The target is a dirigent protein from Selaginella moellendorffii.

Target sequence: MVSSASQEPKRPSSVSFYMHDTLQNKTHPWTDTAVEVAGPHHNLTGLGFGKIIVFNDSLTDGPSLASSKVVGKGQGVYIYDHTQAGVAFNALLLFSALIETGEYNGTINFMGADVILAPSRDISVVGGTGDFEMARGIATITTHSIDGDTFIVLFKIKLIYW

Starting antibody Fv, with its heavy (H:) and light (L:) chains each numbered sequentially: VH: EVQLVESGGGLVQPGGSLRLSCAASGFTIGDYDMSWVRQAPGKGPEWVANIEDDNGKTHYVDSVKGRFTISRDNAKNSLYLQMNSLRAEDTAVYYCARTHSMLNAFEYWGQGTLVTVSS VL: DIQMTQSPSSLSASVGDRVTVTCRASEFISELLNWYQQKPGKAPKVLIYAASVLRSGVPSRFSGSGSGTDFTLTISSLQPEDFATYYCQQGYSYPWTFGQGTKLEIK

Structure prediction before any mutation:
Amino acid sequence: MVSSASQEPKRPSSVSFYMHDTLQNKTHPWTDTAVEVAGPHHNLTGLGFGKIIVFNDSLTDGPSLASSKVVGKGQGVYIYDHTQAGVAFNALLLFSALIETGEYNGTINFMGADVILAPSRDISVVGGTGDFEMARGIATITTHSIDGDTFIVLFKIKLIYW
Amino acid sequence: EVQLVESGGGLVQPGGSLRLSCAASGFTIGDYDMSWVRQAPGKGPEWVANIEDDNGKTHYVDSVKGRFTISRDNAKNSLYLQMNSLRAEDTAVYYCARTHSMLNAFEYWGQGTLVTVSS
Amino acid sequence: DIQMTQSPSSLSASVGDRVTVTCRASEFISELLNWYQQKPGKAPKVLIYAASVLRSGVPSRFSGSGSGTDFTLTISSLQPEDFATYYCQQGYSYPWTFGQGTKLEIK
Repeated sequence: MVSSASQEPKRPSSVSFYMHDTLQNKTHPWTDTAVEVAGPHHNLTGLGFGKIIVFNDSLTDGPSLASSKVVGKGQGVYIYDHTQAGVAFNALLLFSALIETGEYNGTINFMGADVILAPSRDISVVGGTGDFEMARGIATITTHSIDGDTFIVLFKIKLIYW
Repeated sequence: EVQLVESGGGLVQPGGSLRLSCAASGFTIGDYDMSWVRQAPGKGPEWVANIEDDNGKTHYVDSVKGRFTISRDNAKNSLYLQMNSLRAEDTAVYYCARTHSMLNAFEYWGQGTLVTVSS
Repeated sequence: DIQMTQSPSSLSASVGDRVTVTCRASEFISELLNWYQQKPGKAPKVLIYAASVLRSGVPSRFSGSGSGTDFTLTISSLQPEDFATYYCQQGYSYPWTFGQGTKLEIK
């Protein structure tokens, strides 16, 4: 329960959502939520060093985009920045989650190294606005499934506040 | 709906040639990495060749280099494998496959066409 | 070339059993290991991408794990439709290579 003072941000201690990232659907390119804006197109030996991807992904409360409630948008960039083959698709992930659930509204800002193919990886919450004002924390990221050109990624976020 | 249909298999003598075709529907073939994968009777699959979507660059398993040529015709939405100087060890079911460019997985396969190289 | 070795070559199990298949790469392949199911007379179909990520629509009783050189496919509660041959395949470096297969027979 948010404080009875009634004008403060709700500041929930945890949030979770599924992010739907679609890249390179050349048959239906209007379904892409992510676009490569720089770097090599083809992935050499599992590396993508130098690629910069800008995205605007739907956030949902379940893994199916078609049957789940949209709870916001994830907007930002990932930059493939590691050359070692053992960390293929390692990227700096920098984005904001715009959360609009009706219960709480605001943004959560993320930054960190995303080892995309690892089963589980953590990135930092570096800020927030609205109901997430002054947020800090950890987002644990797992790749839930792959549906054609779409990666369905679960975020479980533990929040603390300044 | 993605479909891949191979044709052109058959019986051929050693040293002979065959051209395999793969008709794609439900997607534009030039927009995706495409591969040929073969499977000899009683054996596991073997990747044979691919053609990349962006630059048309091709790669081959060493045992077929210089003998096989992968190509595509975007106007006909079709993939081809020209097989020359065939050997008994080329006997297999040949599959056309759409290849995931990030994961290098064979996400969609045809039903295959049998190539038998025998005297 | 990277050699993929599967174990066991075959196994028999009953409906409801937990089944585990292993795959070992001769060199480091990160997580770029895909698992396929093949039924008689049919083409293989991919079940798992990148060691652990299920293809959409694959039942949750299938799971994969591993990184580097050692990988595992698990079926937590075997169903009659799961009898098939299972293959691993590395997508890390050319030539992309498959394991020799594991034939799963239902008792």

The structures and the changes in binding described here are all predictions, not measurements.

The first variant substitutes Y to K at position H:32, in CDR-H1, and Y to D at position L:49, in the framework. H:Y32 grazes the target's N25, T27 and D149, while L:Y49 packs against its I146. Predicted affinity decreases sharply, and the starting design remains the template. The complex cannot be placed with confidence, so there are no new contacts to interpret, and neither substitution can be singled out.

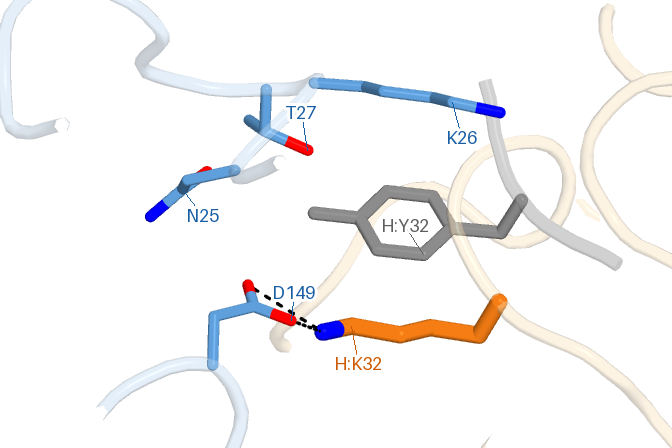
Y to K at H:32 near N25, K26, T27 and D149, with the old side chain gray, the new one orange and target residues blue. Throughout, dashed lines are the polar contacts of just the one model drawn; the description keeps to bonds found in a majority of the models.

In CDR-L1, the next variant combines S to D at position L:30 with E to Y at position L:31. The serine lies against target G86 and hydrogen-bonds to its backbone; the glutamate only brushes G86 and L117. This variant is predicted to bind more tightly and becomes the template. L:D30 sits lightly against V87 and A88, and L:Y31 spreads over L117, A118 and P119. A ring covering that nonpolar loop is a plausible source of the gain, although the substitutions are not separated here.

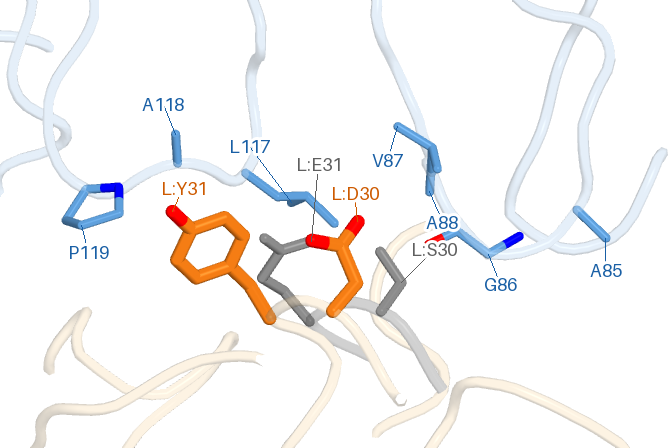
S to D at L:30 and E to Y at L:31, with target residues A85 to A88 and L117 to P119.

M to L at position H:102, in CDR-H3, comes with S to Q at position L:52, in CDR-L2. The methionine rests on target F89 and F151, and the serine just reaches P119. Predicted affinity is essentially unchanged, so the template stays. Leucine meets the same phenylalanines, apparently serving as an equivalent hydrophobic side chain, and glutamine's closer packing on P119 brings no evident benefit.

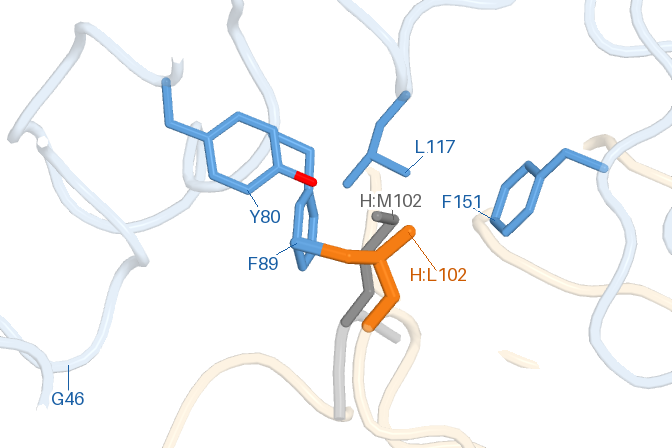
M to L at H:102, with target Y80, F89, L117 and F151.

Another variant pairs E to D at position H:107, in CDR-H3, with L to W at position L:32, in CDR-L1. The glutamate skims target G148, and the leucine packs on L117. The predicted effect is neutral, and neither is kept. The shorter aspartate has no stable contact, and H:D54 settles against H41. Tryptophan still packs on L117, so its extra bulk seems to find no new partner.

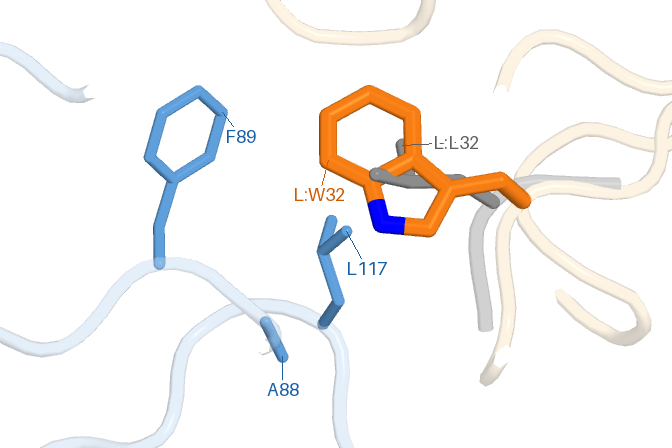
L to W at L:32, with target A88, F89 and L117.

V to I at position L:53 alters a CDR-L2 residue lying on T143, S145 and I146 of a target strand. The substitution is predicted to improve binding and enters the template. Isoleucine has the same partners, and H:D54 again picks up H41. Probably the extra carbon fills the space against the strand better while preserving valine's β-branched shape.

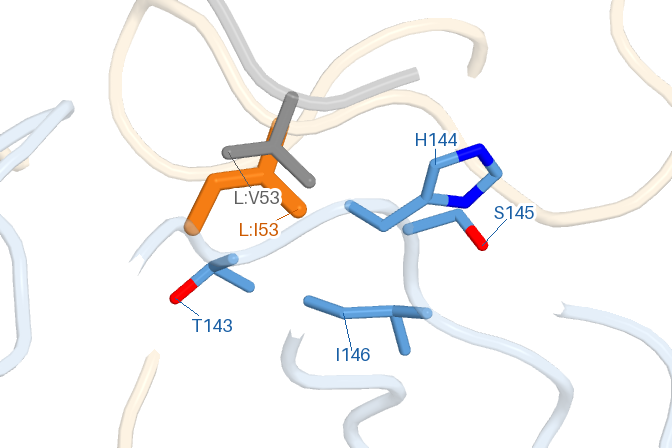
V to I at L:53, with target T143, H144, S145 and I146.

At the end of CDR-H3, Y to L at position H:108 replaces a ring in glancing contact with target G148. Predicted binding hardly moves, and the tyrosine stays. Leucine makes no lasting contact, which suggests that this position is peripheral.

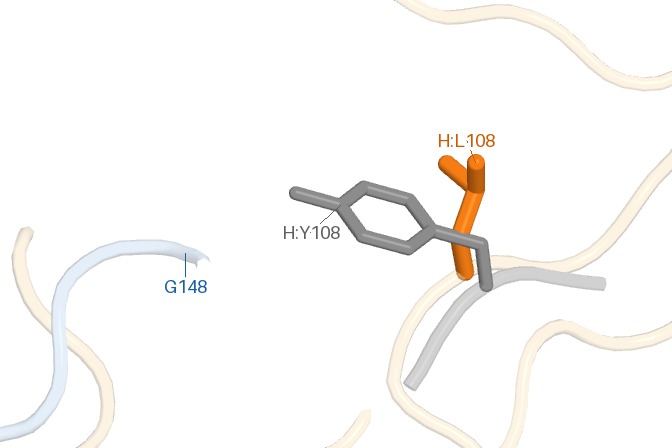
Y to L at H:108, with target G148.

Y to K at position L:31 exchanges the ring that covers target L117, A118 and P119. Predicted affinity decreases, and the template is retained. Lysine reaches the same residues, and the heavy chain even gains hydrogen bonds, from H:D31 to T27 and from H:D53 to H42. The likely difference is the quality of the packing: a flexible, charged chain covers a nonpolar patch less well than a flat ring.

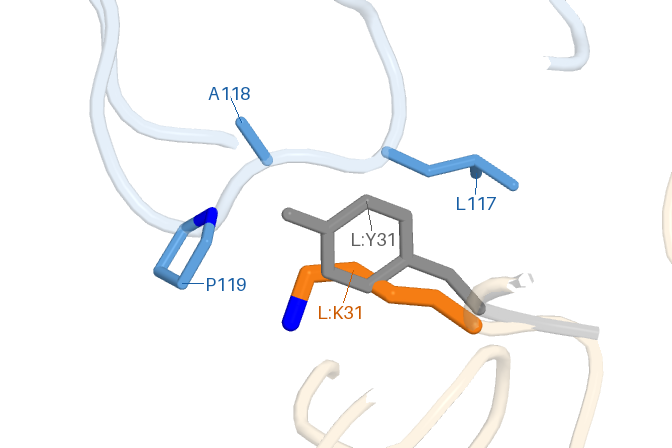
Y to K at L:31, with target L117, A118 and P119.

L to I at position H:103 changes a CDR-H3 residue loosely touching target L117, I146 and F151. The variant is predicted to bind more weakly and is set aside. Isoleucine keeps those light contacts, while H:T28 and H:D31 gain contacts with T27, so the contacts do not explain the loss. Branching nearer the backbone may suit this loop poorly.

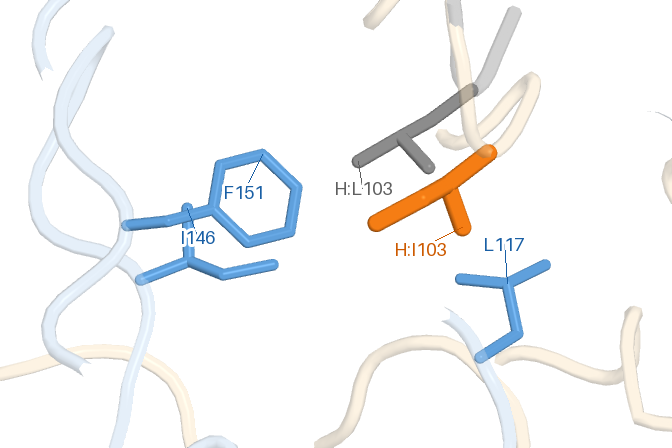
L to I at H:103, with target L117, I146 and F151.

In CDR-L2, L to I at position L:54 concerns a residue whose backbone hydrogen-bonds to the backbone of target I146. There is no appreciable change in predicted affinity, and the template stands. The bond survives, as a main-chain interaction often can, and isoleucine's added packing on S145 seems to be worth little.

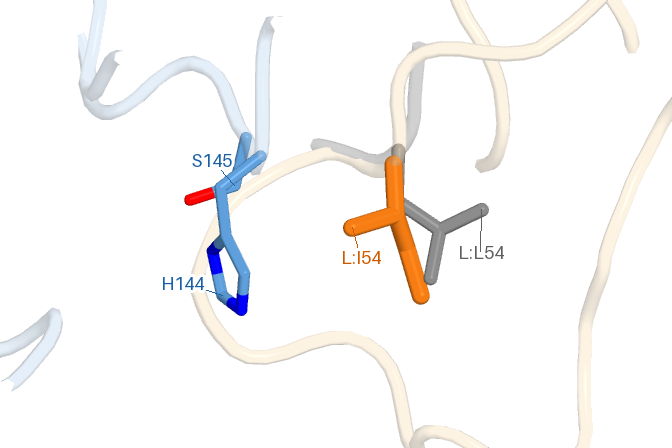
L to I at L:54, with target H144 and S145.

The same L to I at position L:54 is then combined with Y to W at position L:31, involving both the backbone bond to target I146 and the ring on L117, A118 and P119. The predicted effect is again neutral, and neither is adopted. Isoleucine behaves as before, and tryptophan covers the same loop as tyrosine. Since the isoleucine alone makes no difference, either ring appears to serve at L:31.

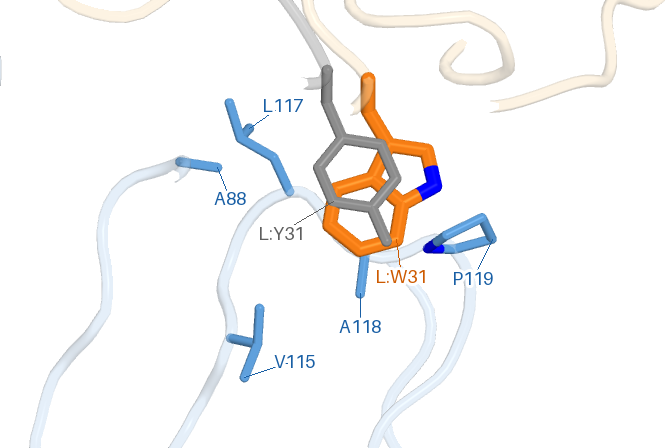
Y to W at L:31, with target A88, L117, A118 and P119.

Y to T at position H:32 is tried together with L to I at position H:103. In the current template, H:Y32 packs on and hydrogen-bonds to target D149, while H:L103 lightly touches L117, I146 and F151. The pair is predicted to impair binding severely and is dropped. Threonine has no steady partner, and isoleucine packs on L117. H:E52 also leaves H42, and H:E107 no longer sits near the like charge of D149. The drop exceeds that for the isoleucine alone, suggesting that the tyrosine's reach to D149 matters.

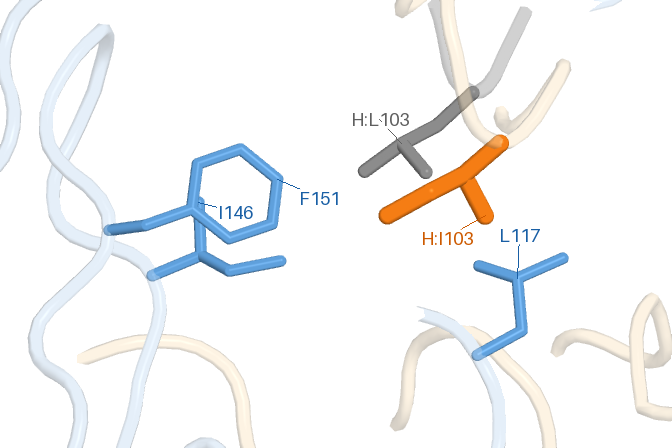
L to I at H:103, with target L117, I146 and F151.

L to P at position L:54 returns to the residue that pairs with the backbone of target I146. The predicted effect is positive, and proline joins the template. It keeps the hydrogen bond and packs on H144 and S145; elsewhere, H:D31 bonds to T27. Proline has no amide hydrogen, but its carbonyl can still accept a bond. Since isoleucine reaches S145 without benefit, the gain may come from the H144 contact or from a stiffer backbone held in a suitable shape.

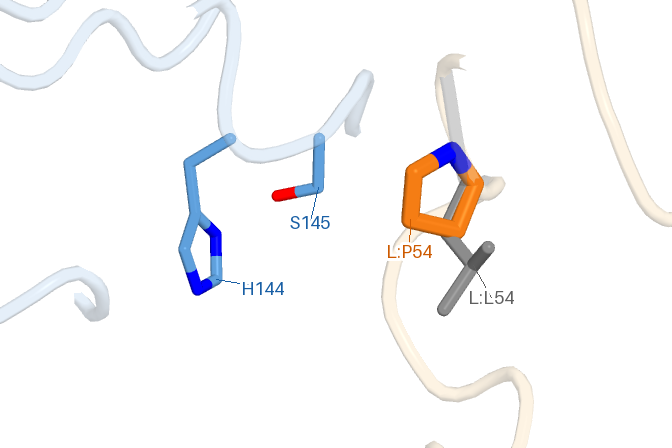
L to P at L:54, with target H144 and S145.

The next variant makes L to F at position L:32 and, in CDR-L3, Y to F at position L:94. The leucine now packs on target F89 and L117, and the tyrosine on L44. Predicted affinity stays about level, leaving the template as it is. L:F32 adds A88 to its partners, whereas L:F94 loses its hold on L44. The changes may offset each other, or both may be minor.

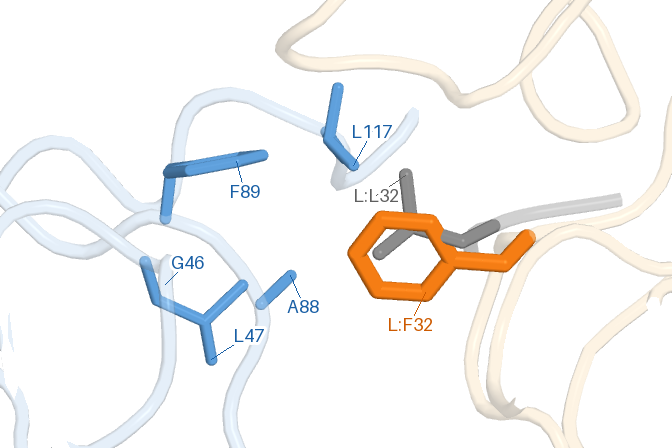
L to F at L:32, with target A88, F89 and L117.

D to V at position H:33, in CDR-H1, accompanies S to I at position H:101, in CDR-H3. The aspartate hydrogen-bonds to target H42, which the serine only grazes. The variant is predicted to bind about as well as the template and is not carried forward. Valine makes no stable contact, but isoleucine packs on H42, perhaps making up for the lost bond.

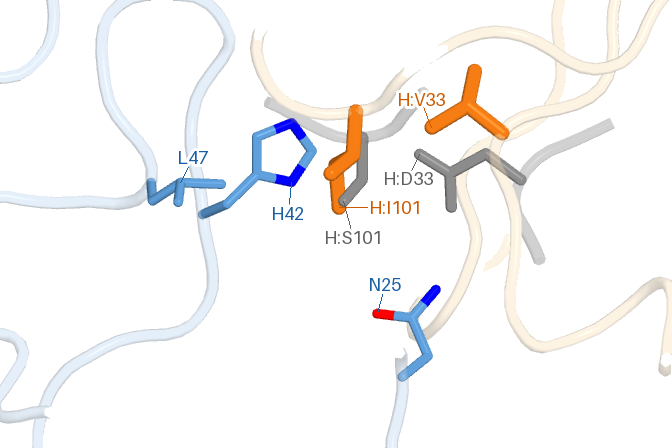
D to V at H:33 and S to I at H:101, with target N25, H42 and L47.

D to E at position H:54, in CDR-H2, is paired with Y to R at position L:92, in CDR-L3. The aspartate packs on target H41 and H42 and hydrogen-bonds to H42; the tyrosine brushes T45, A85 and G86. No clear change in binding is predicted, and the template holds. The longer glutamate bonds to and packs on H41 instead, H:D53 loses its salt bridge with K26, and arginine is as loosely engaged as tyrosine. This polar region seems to accept alternative arrangements.

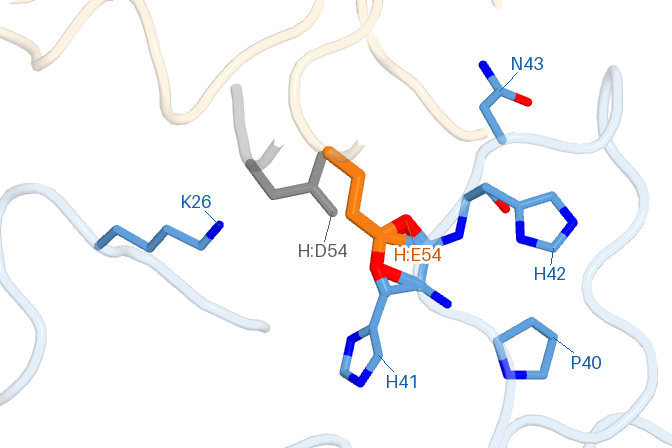
D to E at H:54, with target K26, H41 and H42.

D to W at position L:30 is combined with P to L at position L:54. The aspartate now packs on target V87 and hydrogen-bonds to the backbone of A88, while the proline lies on H144 and S145 and bonds to I146. Predicted affinity decreases steeply, and both substitutions are discarded. Tryptophan packs on G86 and V87 without the A88 bond, and L:F28 loses G86. Leucine keeps only the backbone bond. Undoing the proline probably explains part of the loss, and a bulky ring crowding the G86 loop may explain the rest.

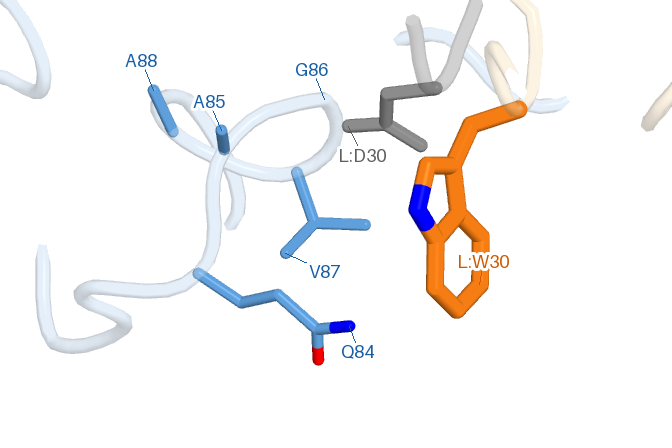
D to W at L:30, with target residues Q84 to A88.

The best design overall carries L:D30, L:Y31, L:I53 and L:P54 with the original heavy chain. It is predicted to bind far more tightly than the start, and its modelled interface is moderately confident.

Final sequence: VH: EVQLVESGGGLVQPGGSLRLSCAASGFTIGDYDMSWVRQAPGKGPEWVANIEDDNGKTHYVDSVKGRFTISRDNAKNSLYLQMNSLRAEDTAVYYCARTHSMLNAFEYWGQGTLVTVSS VL: DIQMTQSPSSLSASVGDRVTVTCRASEFIDYLLNWYQQKPGKAPKVLIYAASIPRSGVPSRFSGSGSGTDFTLTISSLQPEDFATYYCQQGYSYPWTFGQGTKLEIK

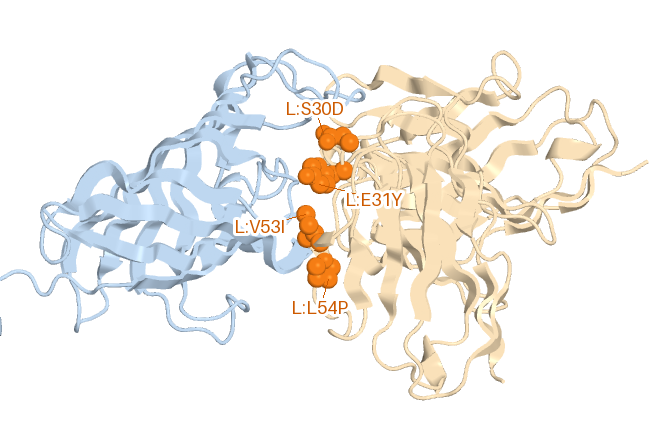
The final complex, with the target pale blue, the binder pale orange and the side chains that differ from the start as orange spheres.

The predictions favor a binder that fits closely along the target's T143 to D147 strand, with isoleucine at L:53, proline at L:54, and backbone bonds from L:54 and L:S56 to I146. They favor an aromatic ring at L:31 over L117, A118 and P119, and are consistent with a small hydrogen-bonding residue at L:30 beside V87 and A88. Target F89, L117 and F151 take hydrophobic partners: methionine or leucine at H:102, leucine at H:103, and leucine at L:32, where larger rings show no advantage.

On the polar side, the predictions support keeping H:Y32 at D149, which also forms a salt bridge with H:R98. The acidic residues of CDR-H1 and CDR-H2 meet K26, T27, H41 and H42, with some latitude in their arrangement. Lysine at L:31 and isoleucine at H:103 are disfavored on their own. Replacing H:Y32 or L:Y49, or putting tryptophan at L:30, also looks risky, although each is seen only alongside another substitution.